# Fitting a minibinder to a bacterial HNH nuclease domain

This site asks a binder to cover hydrophobic side chains while accommodating the polar groups between them. The target, a bacterial HNH nuclease domain-containing protein, presents a loop bearing Phe31, Ile33 and Tyr34, and a helix where Leu125 and Val129 sit among glutamines and asparagines.

Target sequence: MTSNSISAELRKFVIQRASGCCEYCLIHQDFSIYTHEVDHIIAVKHGGETTADNLALSCLSCNRHKGSDFATIDQVTKEIVPLFNPRLQVWDEHFYIPNARIEGKTHIGQGTARLLQFNVPNRVLQRQVLMNQGQYP

The starting design, a 66-residue minibinder, meets the site with two helices: MKFIEFEYIDYDGETGEFKADLEEYGDKPLALFKKVKEISKYVSEETAEEILTKALELLLKYYESQ

The predicted pose of the binder on its target:
């Protein structure tokens, strides 16, 4: 039996595990004008459980663009590609940060960066400012 | 709301002009984010995003002048 609601205790654990950072784009919640969200990596509608192993902290932008998706279509190969899963995968194996942009090293990273829109101008600008001050990543 | 005046931050929604006291905020990006977050409670999401963008542009320009 699984619960669809995320308890306050579980939310606190997920936030602490993430050190307050979005687990997709790495922005710390102190540098967001919106509250970061604890949400399912595999949505409940897709059979995802409400457990620490299926939860991630995400900024509002990443959360909105990801929605209930756990995969996308590679724009070149047209194949189904899973999105980055912060519980199962290592961030640095899938992404790198050239000049405040987050670029994918793998098809998973590339699909995730595109779908979650990591590199729209305002997000790049924010990372430029923070990197300049040693506050990102 | 067309004009926002909040603790050393001013935004004119008609002209798009944004001003902040860089003596208060230039070395304190966290403090600026906190103030824009507070302002965001009283304006539309679009306005809050515009204010944040203007603030970030001002900070980047300031850092480049240092």
């Amino acid at each position: 039996m699984t619960s669809n609601s995320i308890s306050a205790e579980l939310r606190k654990f997920v936030i602490q595990r993430a050190s307050g950072c979005c687990e997709y784009c790495l922005i710390h919640q102190d540098f967001s004008i919106y509250t970061h969200e604890v949400d399912h990596i595999i949505a409940v509608k897709h059979g995802g459980e409400t457990t620490a192993d299926n939860l991630a902290l995400s900024c509002l932008s990443c959360n909105r663009h990801k929605g209930s998706d756990f995969a996308t279509i590679d724009q070149v190969t047209k194949e189904i590609v899973p999105l980055f899963n912060p519980r199962l995968q290592v961030w640095d194996e899938h992404f790198y940060i050239p000049n405040a942009r987050i670029e994918g090293k793998t098809h998973i990273g590339q699909g995730t960066a595109r779908l979650l829109q990591f590199n729209v101008p305002n997000r790049v600008l924010q990372r430029q400012v923070l990197m300049n001050q040693g506050q990102y990543p | 709301m067309k004009f926002i005046e909040f603790e050393y931050i001013d935004y004119d929604g008609e002209t798009g002009e944004f001003k902040a006291d860089l003596e208060e905020y230039g070395d304190k990006p966290l403090a600026l984010f906190k103030k824009v977050k507070e302002i965001s409670k009283y304006v539309s999401e679009e306005t809050a995003e515009e204010i944040l963008t203007k603030a970030l542009e001002l900070l980047l320009k300031y850092y480049e002048s240092q």

All structures and binding effects here are computed, so however plausible, they remain unmeasured predictions. Each trial makes substitutions in the binder and is compared with the parent sequence, the best design so far.

## Helix 2 and its partners

Trial 1 is Glu57Asp + Tyr63Lys. Glu57 only grazes the target's Leu125, while Tyr63 packs against its Asn132 and Gln133. Predicted affinity is lower. Asp57 still grazes, Lys63 finds no steady partner, and the binder's Glu49 loses its hydrogen bond and packing with target Tyr34. Lost packing at 63 is a plausible cause, though neither substitution is tested alone.

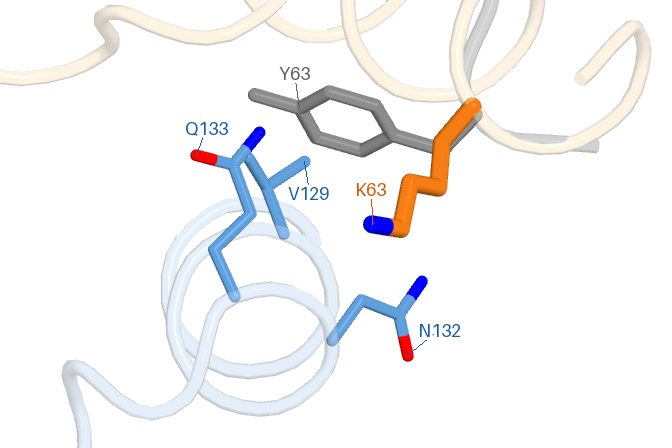
Tyr63Lys near target Val129, Asn132 and Gln133, with the old side chain gray, the new one orange and target residues blue. These views use one predicted model apiece and draw its polar contacts as dashes; the text counts only contacts that most of the models share.

Trial 2, Glu57Val, replaces only the glutamate at the edge of target Leu125. Predicted affinity is about the same. Valine also just brushes that leucine, suggesting that the charge contributes little.

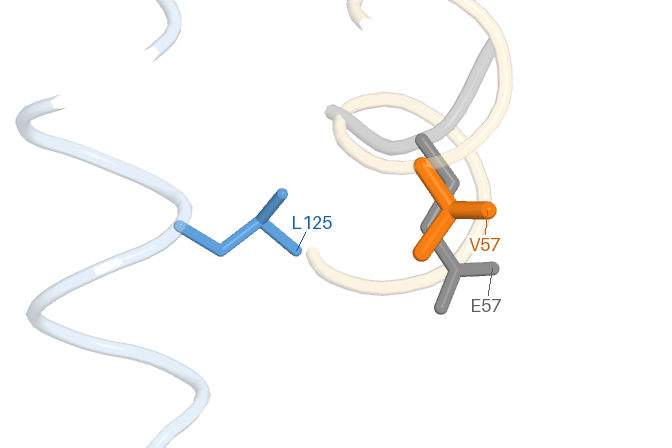
Glu57Val beside target Leu125.

Trial 3 combines Glu45Thr + Leu56Val. Glu45 packs against target Tyr34 and forms a salt bridge with target Arg64, while Leu56 rests on the target's Leu125, Gln126 and Val129. Predicted affinity is far lower, and the binder has no reliably modelled placement. The shorter, β-branched side chains may fail to reach their partners or may weaken the helix, but their effects cannot be separated.

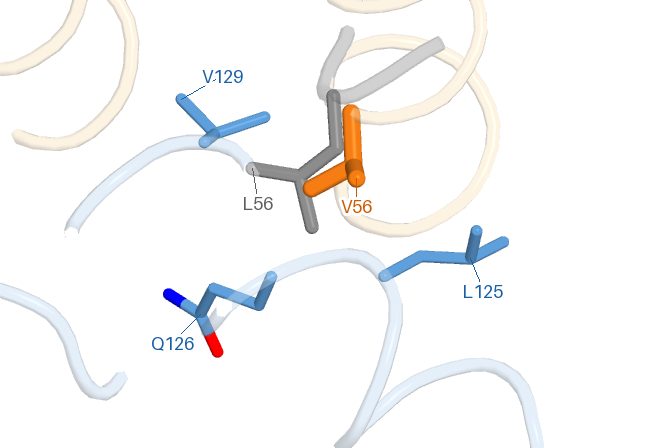
Leu56Val with target Leu125, Gln126 and Val129.

In trial 4, Tyr63Leu replaces the ring lying against target Asn132 and Gln133. Predicted affinity is higher, and Leu63 joins the parent sequence. It keeps both partners, while the binder's Phe33 gains packing on target Ser32. A compact, helix-friendly side chain may sit more easily against these amides; the aromatic ring appears unnecessary.

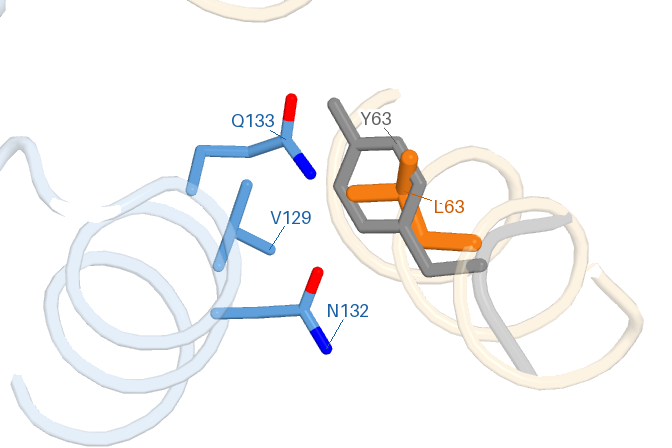
Tyr63Leu with target Val129, Asn132 and Gln133.

Trial 5, Glu57Thr, revisits the light contact with target Leu125. Predicted affinity holds steady. Threonine hardly touches that residue either, though the binder's Leu60 now packs against it. Position 57 seems too peripheral for this swap to matter.

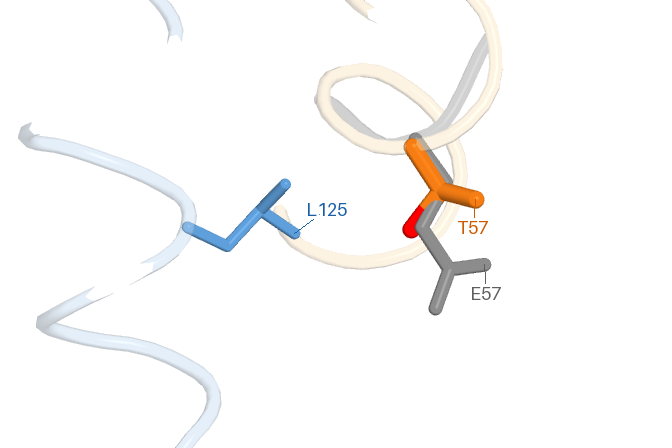
Glu57Thr beside target Leu125.

## The Ile33 loop of the target and the binder's flanks

Trial 6 is Ser40Arg, at a helix 1 serine that skims target Ile33. Predicted affinity is essentially unchanged. Arg40 packs against the target's Ile33 and Tyr34 and hydrogen-bonds to the Ile33 backbone. The binder's Glu45 also gains a hydrogen bond to Tyr34, and its Glu57 and Leu60 pack on target Leu125. The cost of ordering and desolvating arginine may offset these gains.

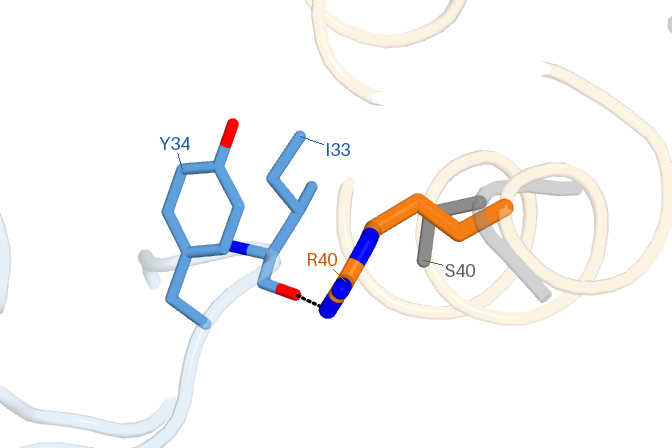
Ser40Arg with target Ile33 and Tyr34.

Trial 7 tests Ser40Arg + Val43Asn, changing the same serine and a loop valine with no steady target contact. Predicted affinity comes out lower. Arg40 packs as in trial 6 but lacks the backbone hydrogen bond, and Asn43 finds no partner. Since Ser40Arg alone is neutral, suspicion falls on Val43Asn, which may unsettle the loop between the binder's helices.

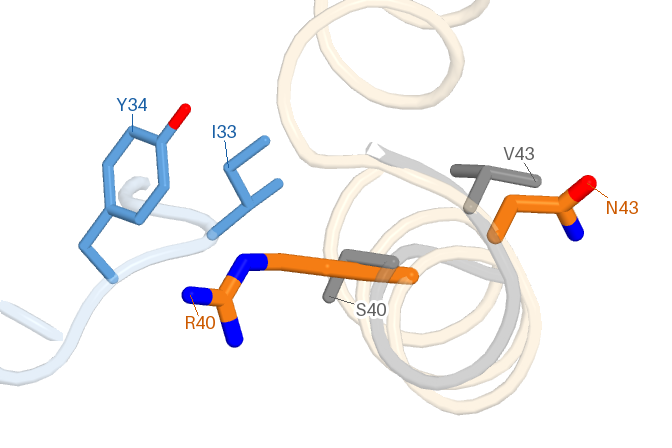
Ser40Arg + Val43Asn, with target Ile33 and Tyr34.

Trial 8, Leu58Lys, changes a helix 2 residue with no lasting hold on the target. Predicted affinity stays level. Lysine makes no steady contact either, although the binder's Glu57 settles against target Leu125. Distance from the interface probably explains the tolerance.

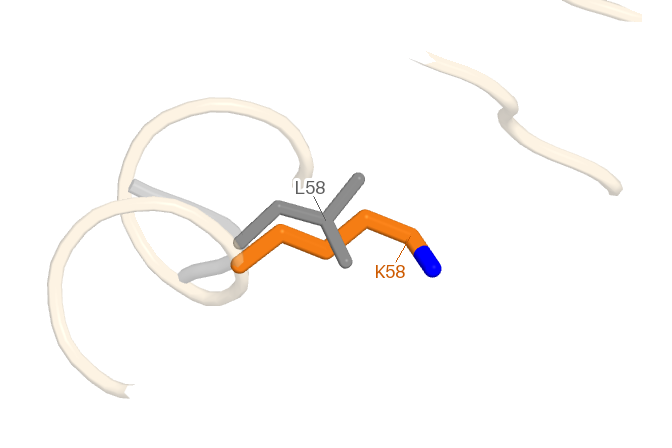
Leu58Lys, with no target residue close enough to draw.

Trial 9 pairs Gly16Val + Lys28Pro, in strand 2 and at the start of helix 1, where neither original residue steadily touches the target. Predicted affinity is higher, and both substitutions enter the parent sequence. Val16 remains out of contact and Pro28 merely brushes target Gln133. The binder's Glu57 gains packing on target Leu125, while its Leu52 loses packing on target Ile33.

These contacts hardly explain the gain. Valine suits strands and proline suits a helix's first turn, so a firmer fold is plausible, but neither can be credited individually.

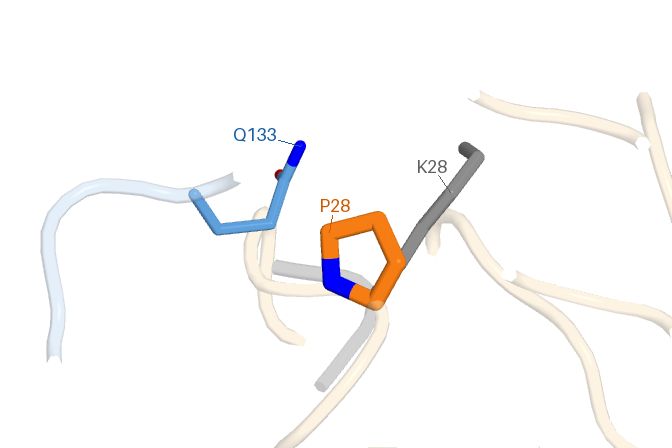
Lys28Pro beside target Gln133.

## Contact positions along both helices

Trial 10 is Lys37Tyr + Leu63Met. Lys37 lies against target Ile33, and Leu63 against target Asn132 and Gln133. Predicted affinity shows no clear change. Tyr37 only grazes Ile33, which the binder's Leu52 packs against again, and Met63 keeps both partners. Methionine seems a workable stand-in for leucine, unless opposing effects cancel.

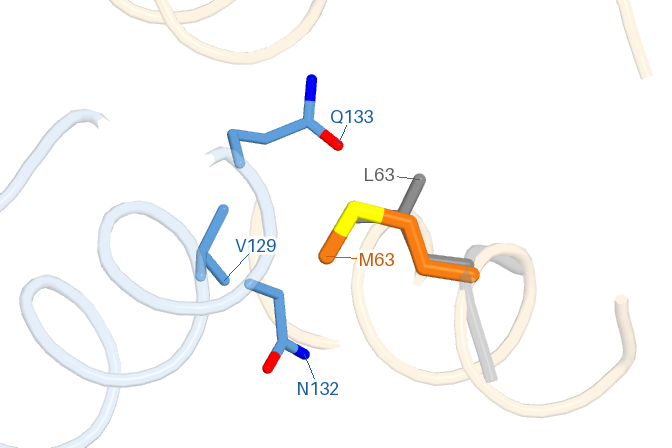
Leu63Met with target Val129, Asn132 and Gln133.

In trial 11, Leu60Tyr enlarges a binder residue resting on target Gln128 and Val129. The result is similar predicted affinity. The ring keeps those partners and reaches target Leu125, so there appears to be room for bulk but little reward.

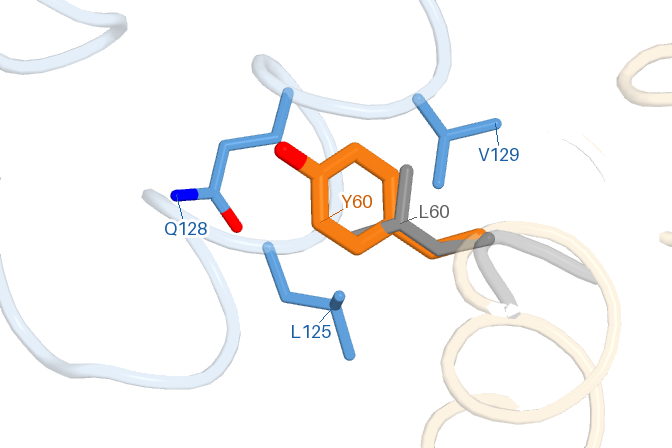
Leu60Tyr with target Leu125, Gln128 and Val129.

Trial 12, Glu45Tyr, replaces the glutamate that packs on target Tyr34 and pairs with target Arg64. Predicted affinity is about the same. The salt bridge is gone, but Tyr45 packs against the target's Tyr34 and Leu60, and the binder's Leu52 regains target Ile33. Packing may compensate for the lost charge pair, which makes that loss alone a less convincing explanation for trial 3.

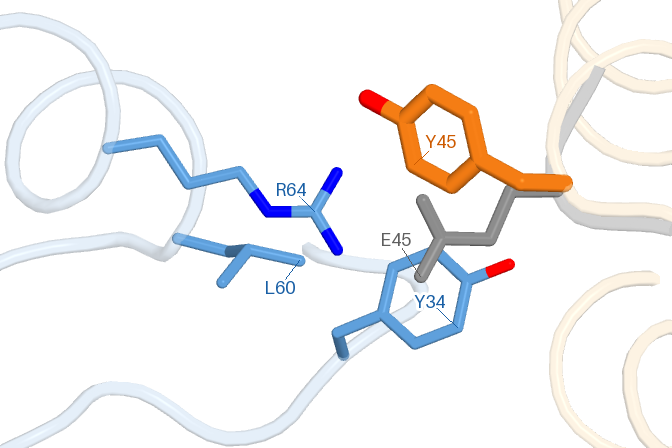
Glu45Tyr with the target's Tyr34, Leu60 and Arg64.

Trial 13, Leu60Phe, returns to the binder leucine on target Gln128 and Val129. Predicted affinity remains comparable. Like tyrosine, phenylalanine keeps both and adds target Leu125, suggesting that leucine already supplies the useful coverage.

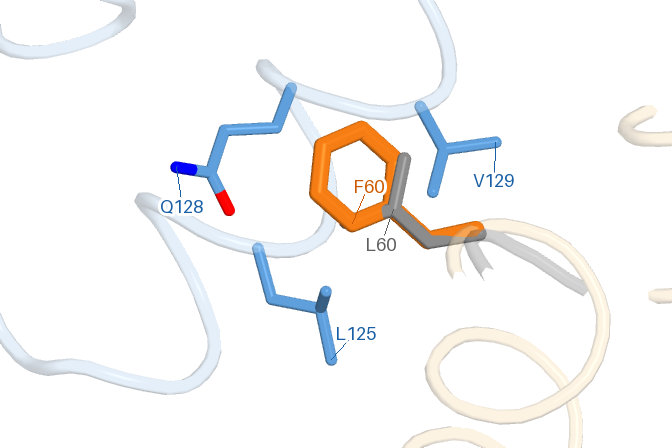
Leu60Phe with target Leu125, Gln128 and Val129.

Trial 14 combines Asp27Ser + Leu52Lys. Asp27, in a loop, hydrogen-bonds to target Gln135, while Leu52 lightly touches target Ile33 and Gln126. Predicted affinity is again level. Ser27 preserves the hydrogen bond, which apparently needs no charge, and Lys52 packs on Ile33, probably through its methylenes. Elsewhere, the binder's Pro28 packs on target Gln133, its Lys37 hydrogen-bonds to the target's Asp30 backbone, and its Leu60 replaces Glu57 against target Leu125.

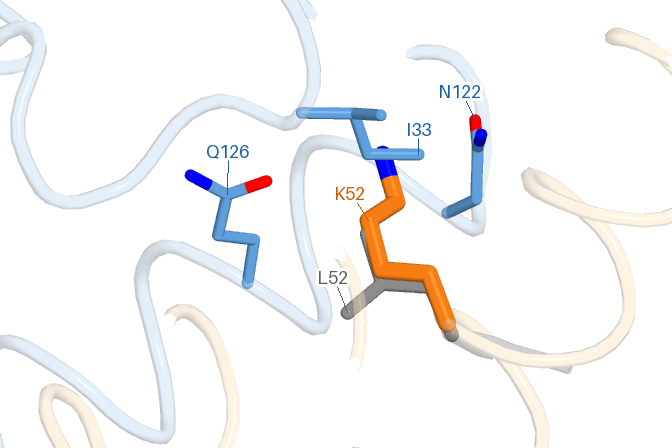
Leu52Lys with target Ile33, Asn122 and Gln126.

Trial 15, Phe33Met, replaces the binder ring lying on target Phe31, Ser32 and Gln126. No real shift in predicted affinity follows. Methionine keeps the first two and trades Gln126 for target Ile33. The binder's Leu52 also packs on Ile33, and its Lys37 hydrogen-bonds to the backbone of target Gln29 and Asp30. Hydrophobic bulk may matter more here than aromaticity.

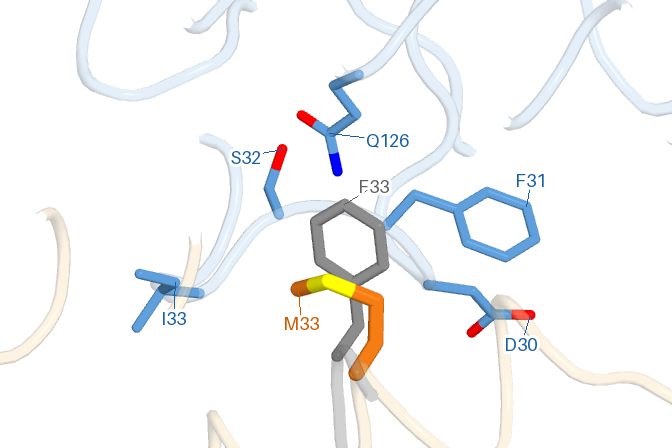
Phe33Met with target Asp30, Phe31, Ser32, Ile33 and Gln126.

Trial 16, Lys37Ile, changes the lysine resting on target Ile33. Predicted affinity is effectively unchanged. Isoleucine keeps the contact, suggesting that lysine serves mainly as a hydrocarbon surface.

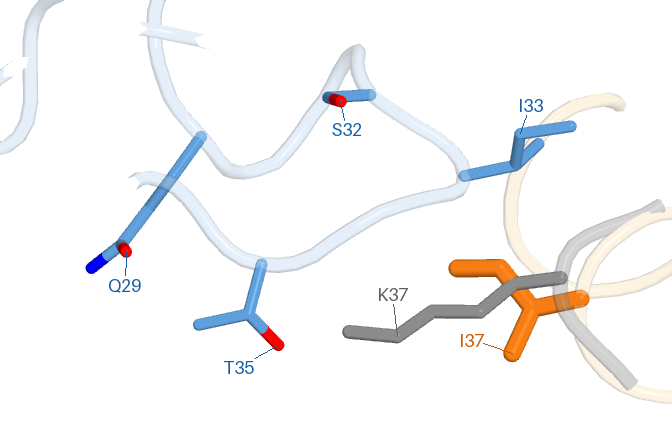
Lys37Ile with target Gln29, Ser32, Ile33 and Thr35.

## What this target wants from a binder

The best design carries Gly16Val + Lys28Pro + Tyr63Leu, with a confidently modelled interface and far higher predicted affinity than the start.

Final sequence: MKFIEFEYIDYDGETVEFKADLEEYGDPPLALFKKVKEISKYVSEETAEEILTKALELLLKYLESQ

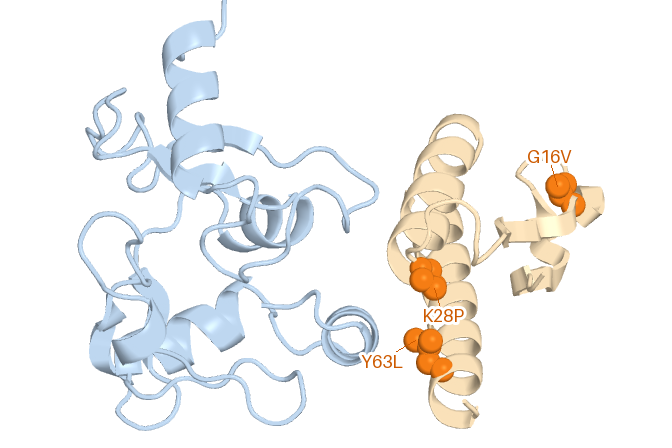
The final complex, with the target pale blue, the binder pale orange and side chains that differ from the start as orange spheres.

The predictions favor nonpolar coverage of both the target's loop and its helix. On binder helix 1, Pro29, Leu30 and Phe33 cover target Phe31, while Val36 and Lys37 meet target Ile33. Methionine also serves at 33, and isoleucine at 37. On helix 2, Leu56, Leu59 and Leu60 gather around target Val129, with aromatics tolerated at 60. Leucine at 63 is preferred to tyrosine against target Asn132 and Gln133.

At the edges, binder position 27 suits a hydrogen-bonding partner for target Gln135, and 45 accepts glutamate or tyrosine against target Tyr34. Val16 and Pro28 are best kept together, despite making little direct contact.

The predictions argue against shortening 45 and 56 together, pairing Asp57 with Lys63, and placing asparagine at 43, at least alongside Arg40. Extra contacts at 40 or 60 bring no predicted gain by themselves.